Side-chain recognition between a minibinder and a NUDIX hydrolase

The target is a NUDIX hydrolase from Alphaproteobacteria: MLERLATRLRFRFVARQSAIERQAGAIPYSLVDGQVAVLLVTSRRTGRWIFPKGGLMEGLTAHETAAQEALEEAGVEGTVADIPLGSWRTIKRRGVRVTPIEVDMFPLLVTHQHEEWIEKEQRRRHWAGLREARQLLHDPYLADLAMMLRDRV

The starting binder has 63 residues: MKFEEGFAAVKKYAEESGGSEDEAELREAFAKFRRKTPSIELLLSGSESILSFFSIYLSIYRR

The two are predicted to dock like this:
């Protein structure tokens, strides 16, 4: 645990707010000669490499939300798992305030890639093998999730 | 995507990046890549992502 000592501060902060924002994200993937390739996108604000994600959508399950975010942010469709590979805990910064979020991450086997999509002009899209993905992904936990995907396919 | 369309993209990139790869060897490598990645034609339609997939394929065989 990277921040066991910080748990006291996070716990006090979270307890005062009573809830952690839940989000859903997709890990879009394909196979290249039996090896996993994953699809990365840049975040809008900082341009960091991440996976598509967003807030839960009304009327959709978490895994359906993940599939919709993959379509909107990365321009891909596929078969999304209904059980997450893991949950990515991160923060959302607003000025001096830090709000914790938890993102359930769902593998999505890509079956179709669009050449035009909603967020094409705001985000870059890049297919990477797992070695390259580990180097590009800003948060090491996301890299760990991509590596775990290798064992499941 | 047709074989020749995908190969043309790969060849163009190789030439523009200053490579001197033999065309016959490049064509053979691309043909093998296509056989080893059978979903590529259904997944990608005229996409520049073909270059990313081919790059990933080649890196698998880097010693």
């Amino acid at each position: 645990m990277l921040e066991r000592l910080a748990t006291r501060l996070r716990f006090r902060f979270v307890a005062r707010q009573s809830a952690i924002e839940r989000q859903a994200g997709a890990i879009p993937y394909s196979l290249v000669d039996g090896q996993v390739a994953v699809l990365l996108v840049t975040s809008r604000r900082t341009g960091r490499w991440i996976f598509p994600k967003g807030g839960l959508m009304e009327g959709l399950t978490a895994h359906e939300t993940a599939a919709q975010e993959a379509l909107e942010e990365a321009g891909v469709e596929g078969t999304v798992a209904d059980i997450p590979l893991g949950s990515w805990r991160t923060i959302k910064r607003r000025g001096v305030r830090v709000t914790p979020i938890e993102v359930d991450m769902f593998p999505l086997l890509v079956t179709h890639q669009h050449e035009e999509w909603i967020e094409k002009e705001q985000r870059r899209r890049h297919w990477a093998g797992l070695r390259e993905a580990r180097q590009l992904l800003h948060d090491p936990y996301l890299a760990d999730l991509a590596m775990m995907l290798r064992d499941r396919v | 995507m047709k074989f020749e369309e995908g190969f043309a993209a790969v060849k163009k990139y190789a030439e523009e990046s200053g490579g001197s790869e033999d065309e016959a060897e490049l064509r053979e490598a691309f043909a093998k890549f296509r056989r080893k990645t059978p979903s590529i034609e259904l997944l990608l339609s005229g996409s520049e992502s073909i270059l990313s997939f081919f790059s990933i394929y080649l890196s698998i065989y880097r010693r």

All structures here are computed, and every effect on binding is a prediction drawn from them, not a measurement.

The first design, K36->Y/L44->T, is predicted to bind the target worse than the starting binder. On the binder's second helix, tyrosine keeps lysine's contact with target D33 and adds a hydrogen bond between the backbones, while T44, in the following loop, grazes target Q113 and E115. Losing a positive charge beside an aspartate may outweigh these gains. The starting binder remains the baseline.

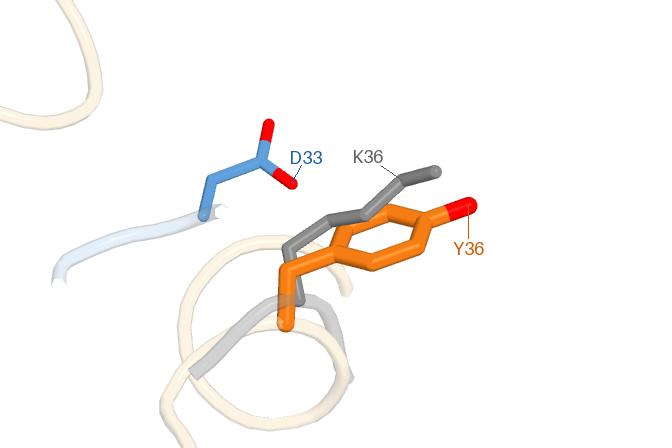
K36->Y beside target D33, with the old side chain gray, the new one orange and target residues blue, as in all close-ups. These views use one predicted model apiece and draw its polar contacts as dashes; the text goes by what most predictions agree on, which may be fewer bonds.

Relative to the baseline, T37->N/G46->S probably binds better in the model. Both replacements lie in the binder's loop. Asparagine preserves threonine's contact with target V32, and its amide plausibly helps by adding a hydrogen bond to the D33 backbone. S46 only brushes target E115. Binder L43 also gains a backbone hydrogen bond to Q113, although K36 rests less against D33. This design becomes the baseline.

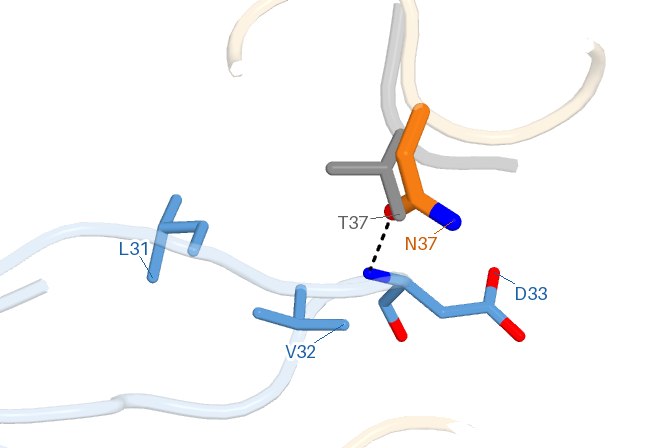
T37->N with target L31, V32 and D33.

Following N37->Y/L43->F, the complex is predicted to be far less stable. The baseline's N37 bonds to the target backbone at D33, and its L43 lies against target V110, H112 and W127. Aromatic rings may crowd these sites, but the model cannot place this binder reliably, so the cause is uncertain.

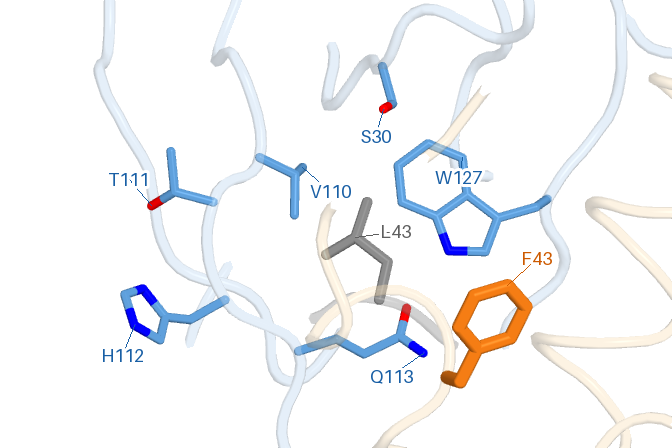
L43->F laid onto the earlier pose, with target S30, V110, T111, H112, Q113 and W127.

Upon K36->R/L51->I, the complex is expected to form more readily. Arginine forms a salt bridge with target D33, as lysine does in the baseline, and position 51, on the binder's third helix, makes no lasting target contact with either residue. Arginine's broad guanidinium group suits a carboxylate, but the unchanged contacts do not explain the gain. Both replacements are carried forward.

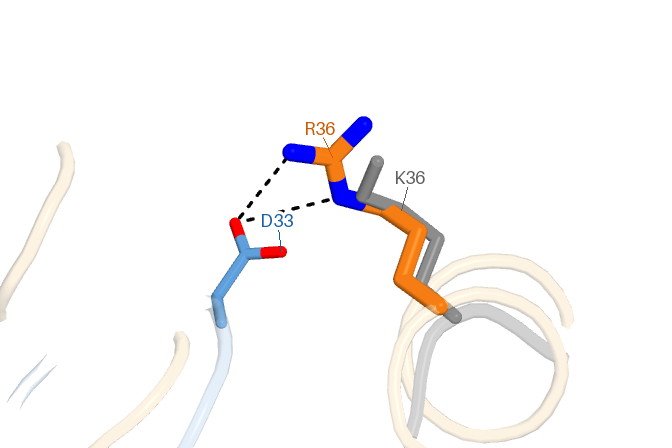
K36->R beside target D33.

When L43->V/F53->Y is modeled, the complex is strongly destabilized. The shorter valine retains target V110 and meets T111, but loses H112 and W127. On the third helix, tyrosine keeps phenylalanine's contacts with target S30, V32 and W127 and adds a hydrogen bond to S30. Binder S45 and S49 lose their hydrogen bonds to E115 and Q113, suggesting that the disturbance spreads along the loop and into the helix.

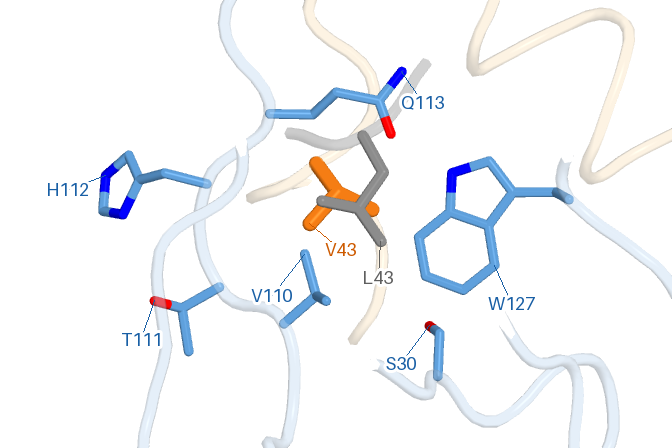
L43->V with target S30, V110, T111, H112, Q113 and W127.

With R36->L/F53->A, the binder's predicted hold on the target loosens greatly. No dependable arrangement emerges. Leucine cannot reproduce the salt bridge to target D33, and alanine lacks the ring that covers S30, V32 and W127, so either loss could be responsible.

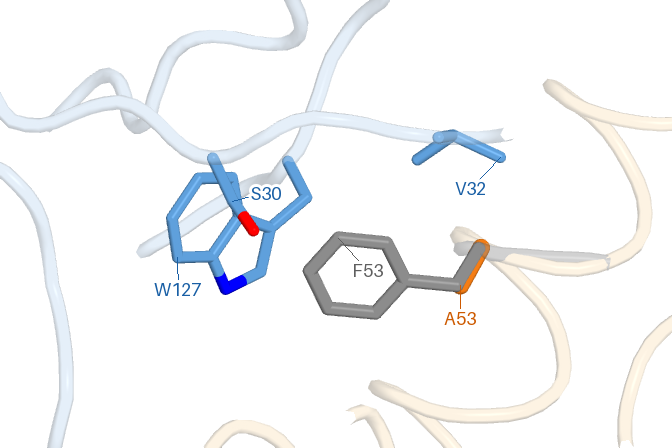
F53->A laid onto the earlier pose, with target S30, V32 and W127.

N37->I/L43->T is predicted to make the binder much worse at binding the target. Isoleucine touches target V32 and D33 but has no amide to bond with the backbone. Threonine, short and polar, contacts T111 in place of V110, H112 and W127. A new salt bridge from binder E48 to target R125 apparently cannot compensate.

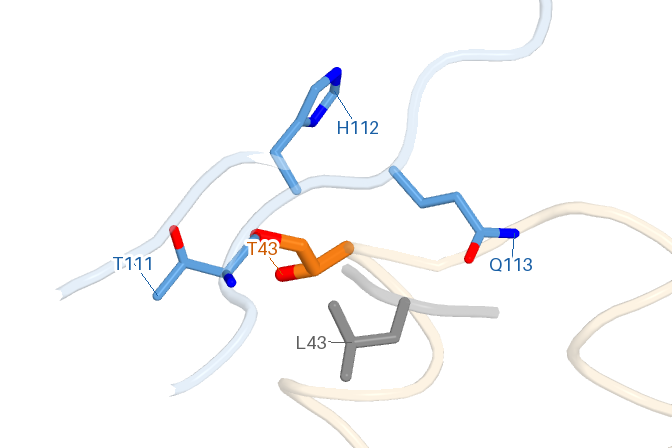
L43->T with the old binder laid onto the new pose, beside target T111, H112 and Q113.

Compared with the baseline, L43->I/F53->E probably binds far worse, and its modeled position is unreliable. Glutamate would bring a charge to the largely nonpolar surface of target V32 and W127. Isoleucine branches closer to the backbone than leucine and may fit differently against V110 and H112. Their effects cannot be separated.

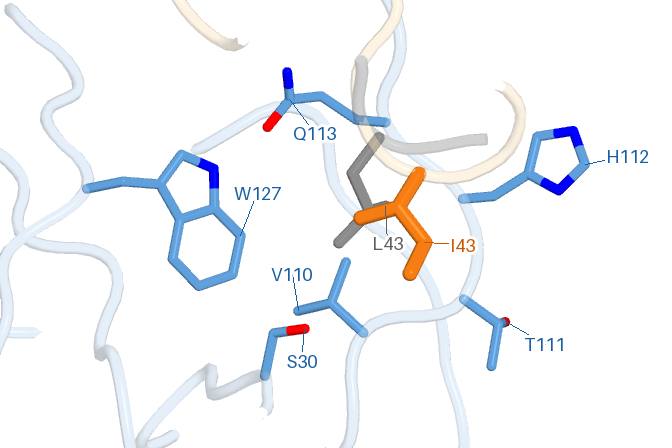
L43->I laid onto the earlier pose, with target S30, V110, T111, H112, Q113 and W127.

Following S46->K/R62->M, the computed complex is much less stable. Where serine only skims target E115, lysine lies against it, but also comes close to target K120. Repulsion between the lysines is a plausible cause. Binder position 62 stays clear of the target before and after, though an indirect effect remains possible.

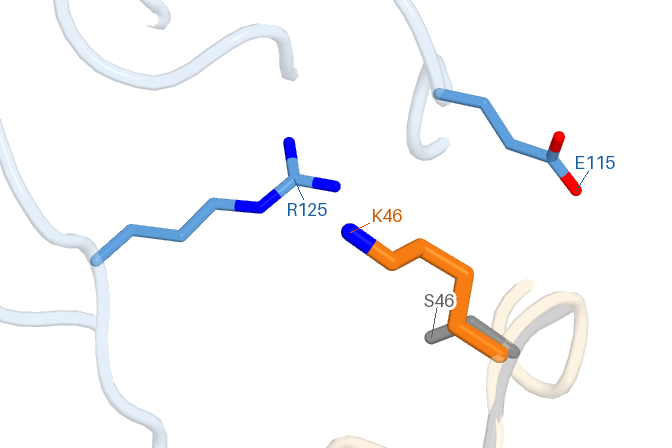
S46->K with target E115 and R125.

Upon S45->N/S52->E, the complex is predicted to form more readily. In the binder's loop, asparagine trades serine's hydrogen bond to target E115 for bonds to the side chain and backbone of Q113. On the third helix, S52 scarcely reaches target H126 and W127, whereas glutamate lies along both and hydrogen-bonds to H126 and the W127 backbone. Longer polar side chains seem to reach partners that serine misses. The pair enters the baseline.

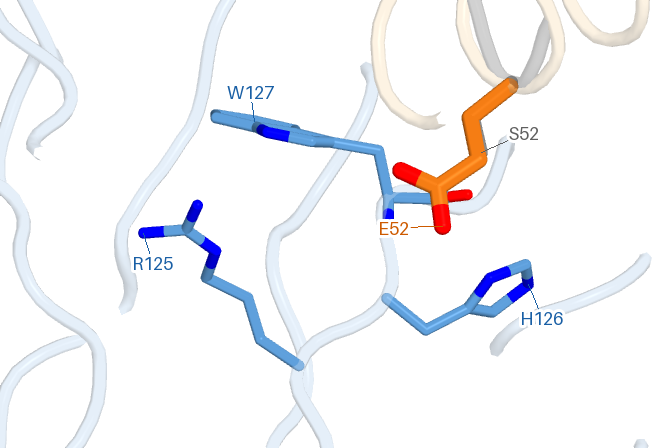
S52->E with target R125, H126 and W127.

Modeling R36->A/Y57->P gives a severely destabilized complex with no trustworthy geometry. Alanine removes the charge that pairs with target D33. Proline removes a ring that rests on V32 and D33 and, lacking a backbone amide hydrogen, may also distort the binder's third helix.

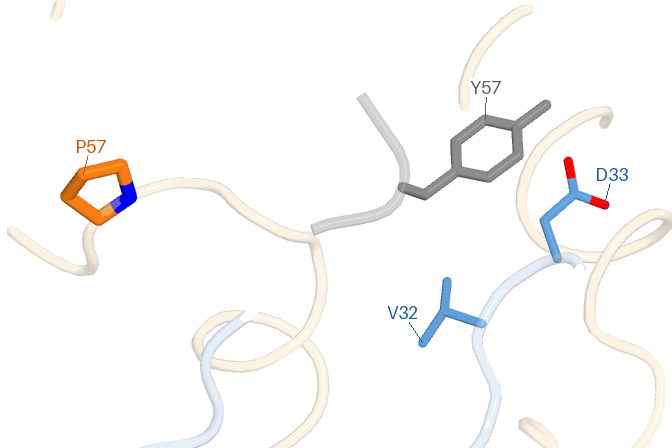
Y57->P laid onto the earlier pose, with target V32 and D33.

With R36->Y/N45->L, the hold on the target is expected to loosen sharply. Tyrosine makes only a glancing contact with target D33, in place of arginine's salt bridge. Leucine, though similar in size to asparagine, sits against Q113 without hydrogen-bonding to it. Filling the space appears insufficient at these polar sites.

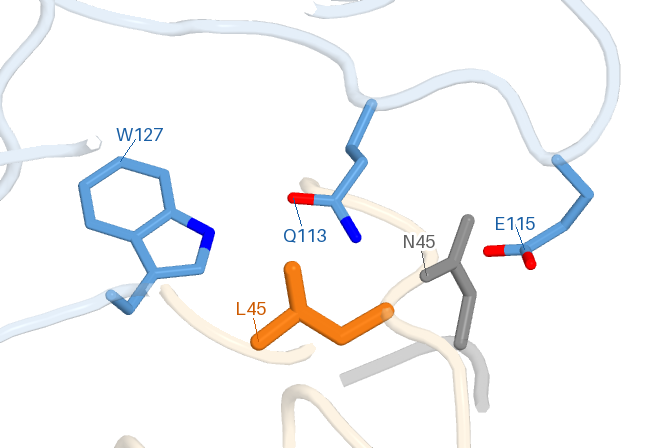
N45->L with target Q113, E115 and W127.

E52->F/R63->D makes the binder's predicted binding far weaker and leaves its placement unresolved. Phenylalanine cannot accept the hydrogen bonds that glutamate makes with target H126 and the W127 backbone. That is the likelier cause, since the binder's terminal R63 has no persistent target contact, but the charge reversal there could also matter.

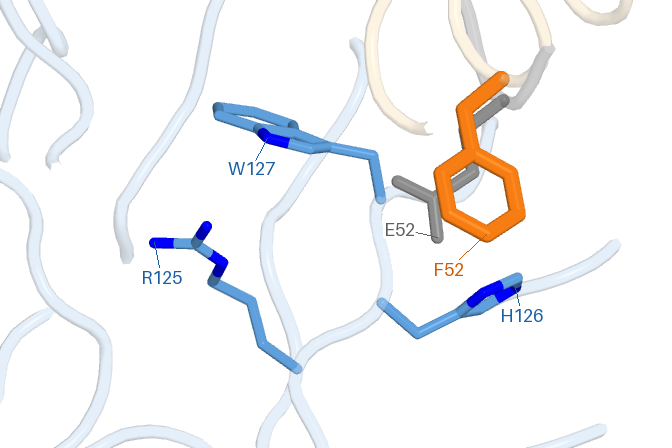
E52->F with target R125, H126 and W127.

Against the baseline, R36->S/L43->F probably binds worse in the model. Serine hardly reaches target D33, and the salt bridge disappears. Phenylalanine contacts V110, T111, Q113 and W127, but gives up H112 and the backbone hydrogen bond to Q113. The loss is milder than for N37->Y/L43->F, suggesting that a ring can be accommodated at binder position 43, although the baseline and accompanying replacement differ.

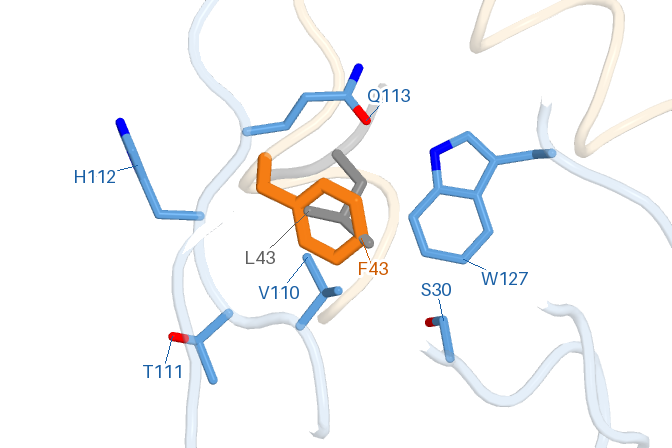
L43->F with target S30, V110, T111, H112, Q113 and W127.

Following E52->V/F53->Y, the complex is computed to be far less stable, and no credible binding position is found. Valine cannot supply glutamate's hydrogen bonds to target H126 and W127, and tyrosine adds a hydroxyl near V32 and W127. Both designs containing Y53 fare poorly, but each also changes another interface residue.

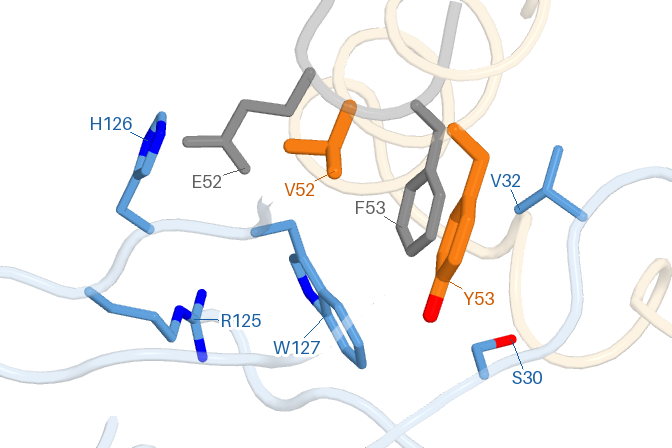
E52->V/F53->Y with target S30, V32, R125, H126 and W127.

Upon L43->H/R63->Q, the modeled complex forms much less readily. Histidine stays against target V110 and hydrogen-bonds to its backbone and to S30, but loses H112 and the backbone bond to Q113. Binder Q63 gains a hydrogen bond to target R131. The new bonds may not repay the cost of shielding a polar ring from water where leucine sat.

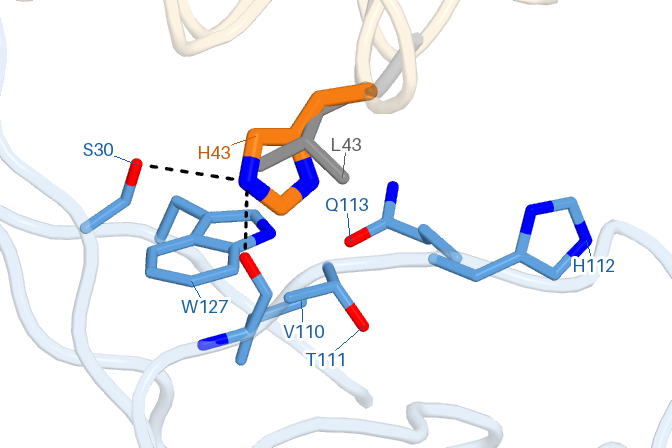
L43->H with target S30, V110, T111, H112, Q113 and W127.

When F53->H/I60->V is modeled, the complex is greatly destabilized. Histidine keeps target W127 and bonds to S30 but leaves V32. Farther along the third helix, valine also loses V32 and only grazes Q35, both of which isoleucine contacts. Binder L43 and S49 lose their hydrogen bonds to Q113. Reduced nonpolar cover over V32 is a likely contributor.

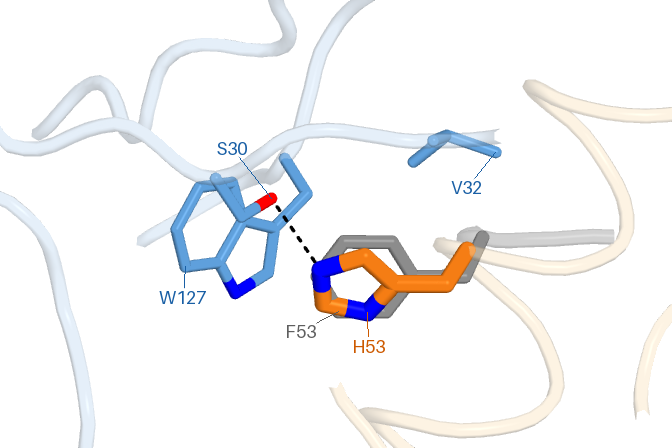
F53->H with target S30, V32 and W127.

With S49->D/F53->V, the predicted hold loosens markedly. On the third helix, aspartate keeps serine's hydrogen bond to target Q113 and adds a salt bridge to R125. Valine retains W127 but no longer reaches V32, and binder L43 loses its backbone bond to Q113. The added ion pair seems a poor exchange for the ring's fit.

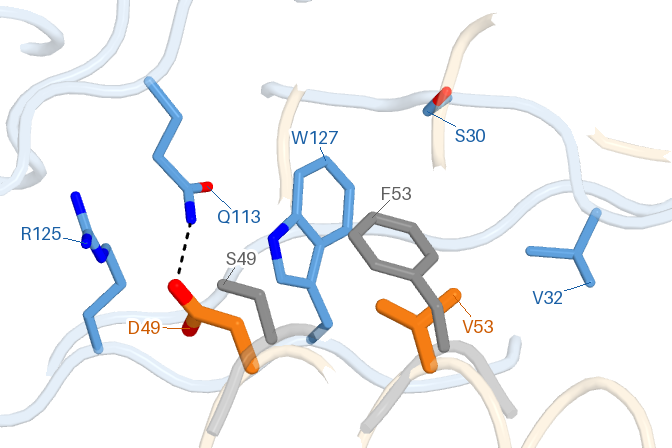
S49->D/F53->V with target S30, V32, Q113, R125 and W127.

The best design overall carries K36->R/T37->N/S45->N/G46->S/L51->I/S52->E. It has a confidently modeled interface and is predicted to bind far better than the starting binder.

Its sequence is: MKFEEGFAAVKKYAEESGGSEDEAELREAFAKFRRRNPSIELLLNSSESIIEFFSIYLSIYRR

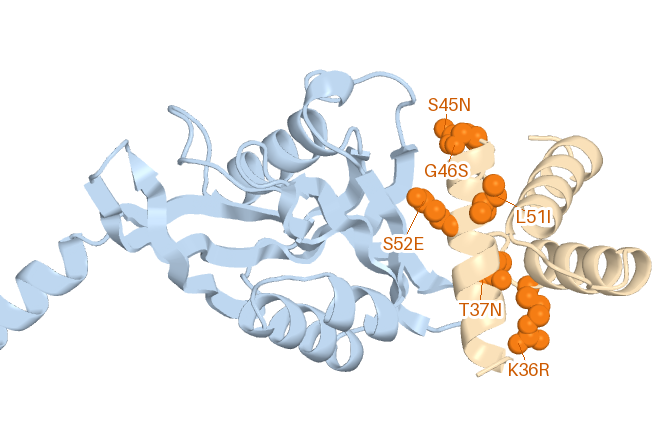
The whole final complex, with the target pale blue, the binder pale orange and side chains that differ from the start as orange spheres.

The predictions favor a binder that covers the target's strands with well-fitted nonpolar side chains. Binder F53 spans target V32 and W127, I56 lies against V32, A37 and W127 through G129, and Y57 and I60 extend the cover over V32. In the loop, leucine is the preferred residue at 43, against target V110 and H112. Every design that replaces L43 or F53 is predicted to bind worse, although each carries a second replacement.

Around this core, the predictions favor specific polar partners. Target D33 is met by a positive charge from R36, by N37 at its backbone and by a hydrogen bond from Y61. Target Q113 bonds to N45, S49 and the L43 backbone, while E52 engages H126 and the W127 backbone. The models argue against shortening or adding polarity to 43 and 53, removing the charge at 36, making 37, 45 or 52 nonpolar, and placing lysine at 46 or proline at 57. Extra hydrogen bonds to target S30 or salt bridges to R125 do not rescue the predicted binding of designs that disturb the core.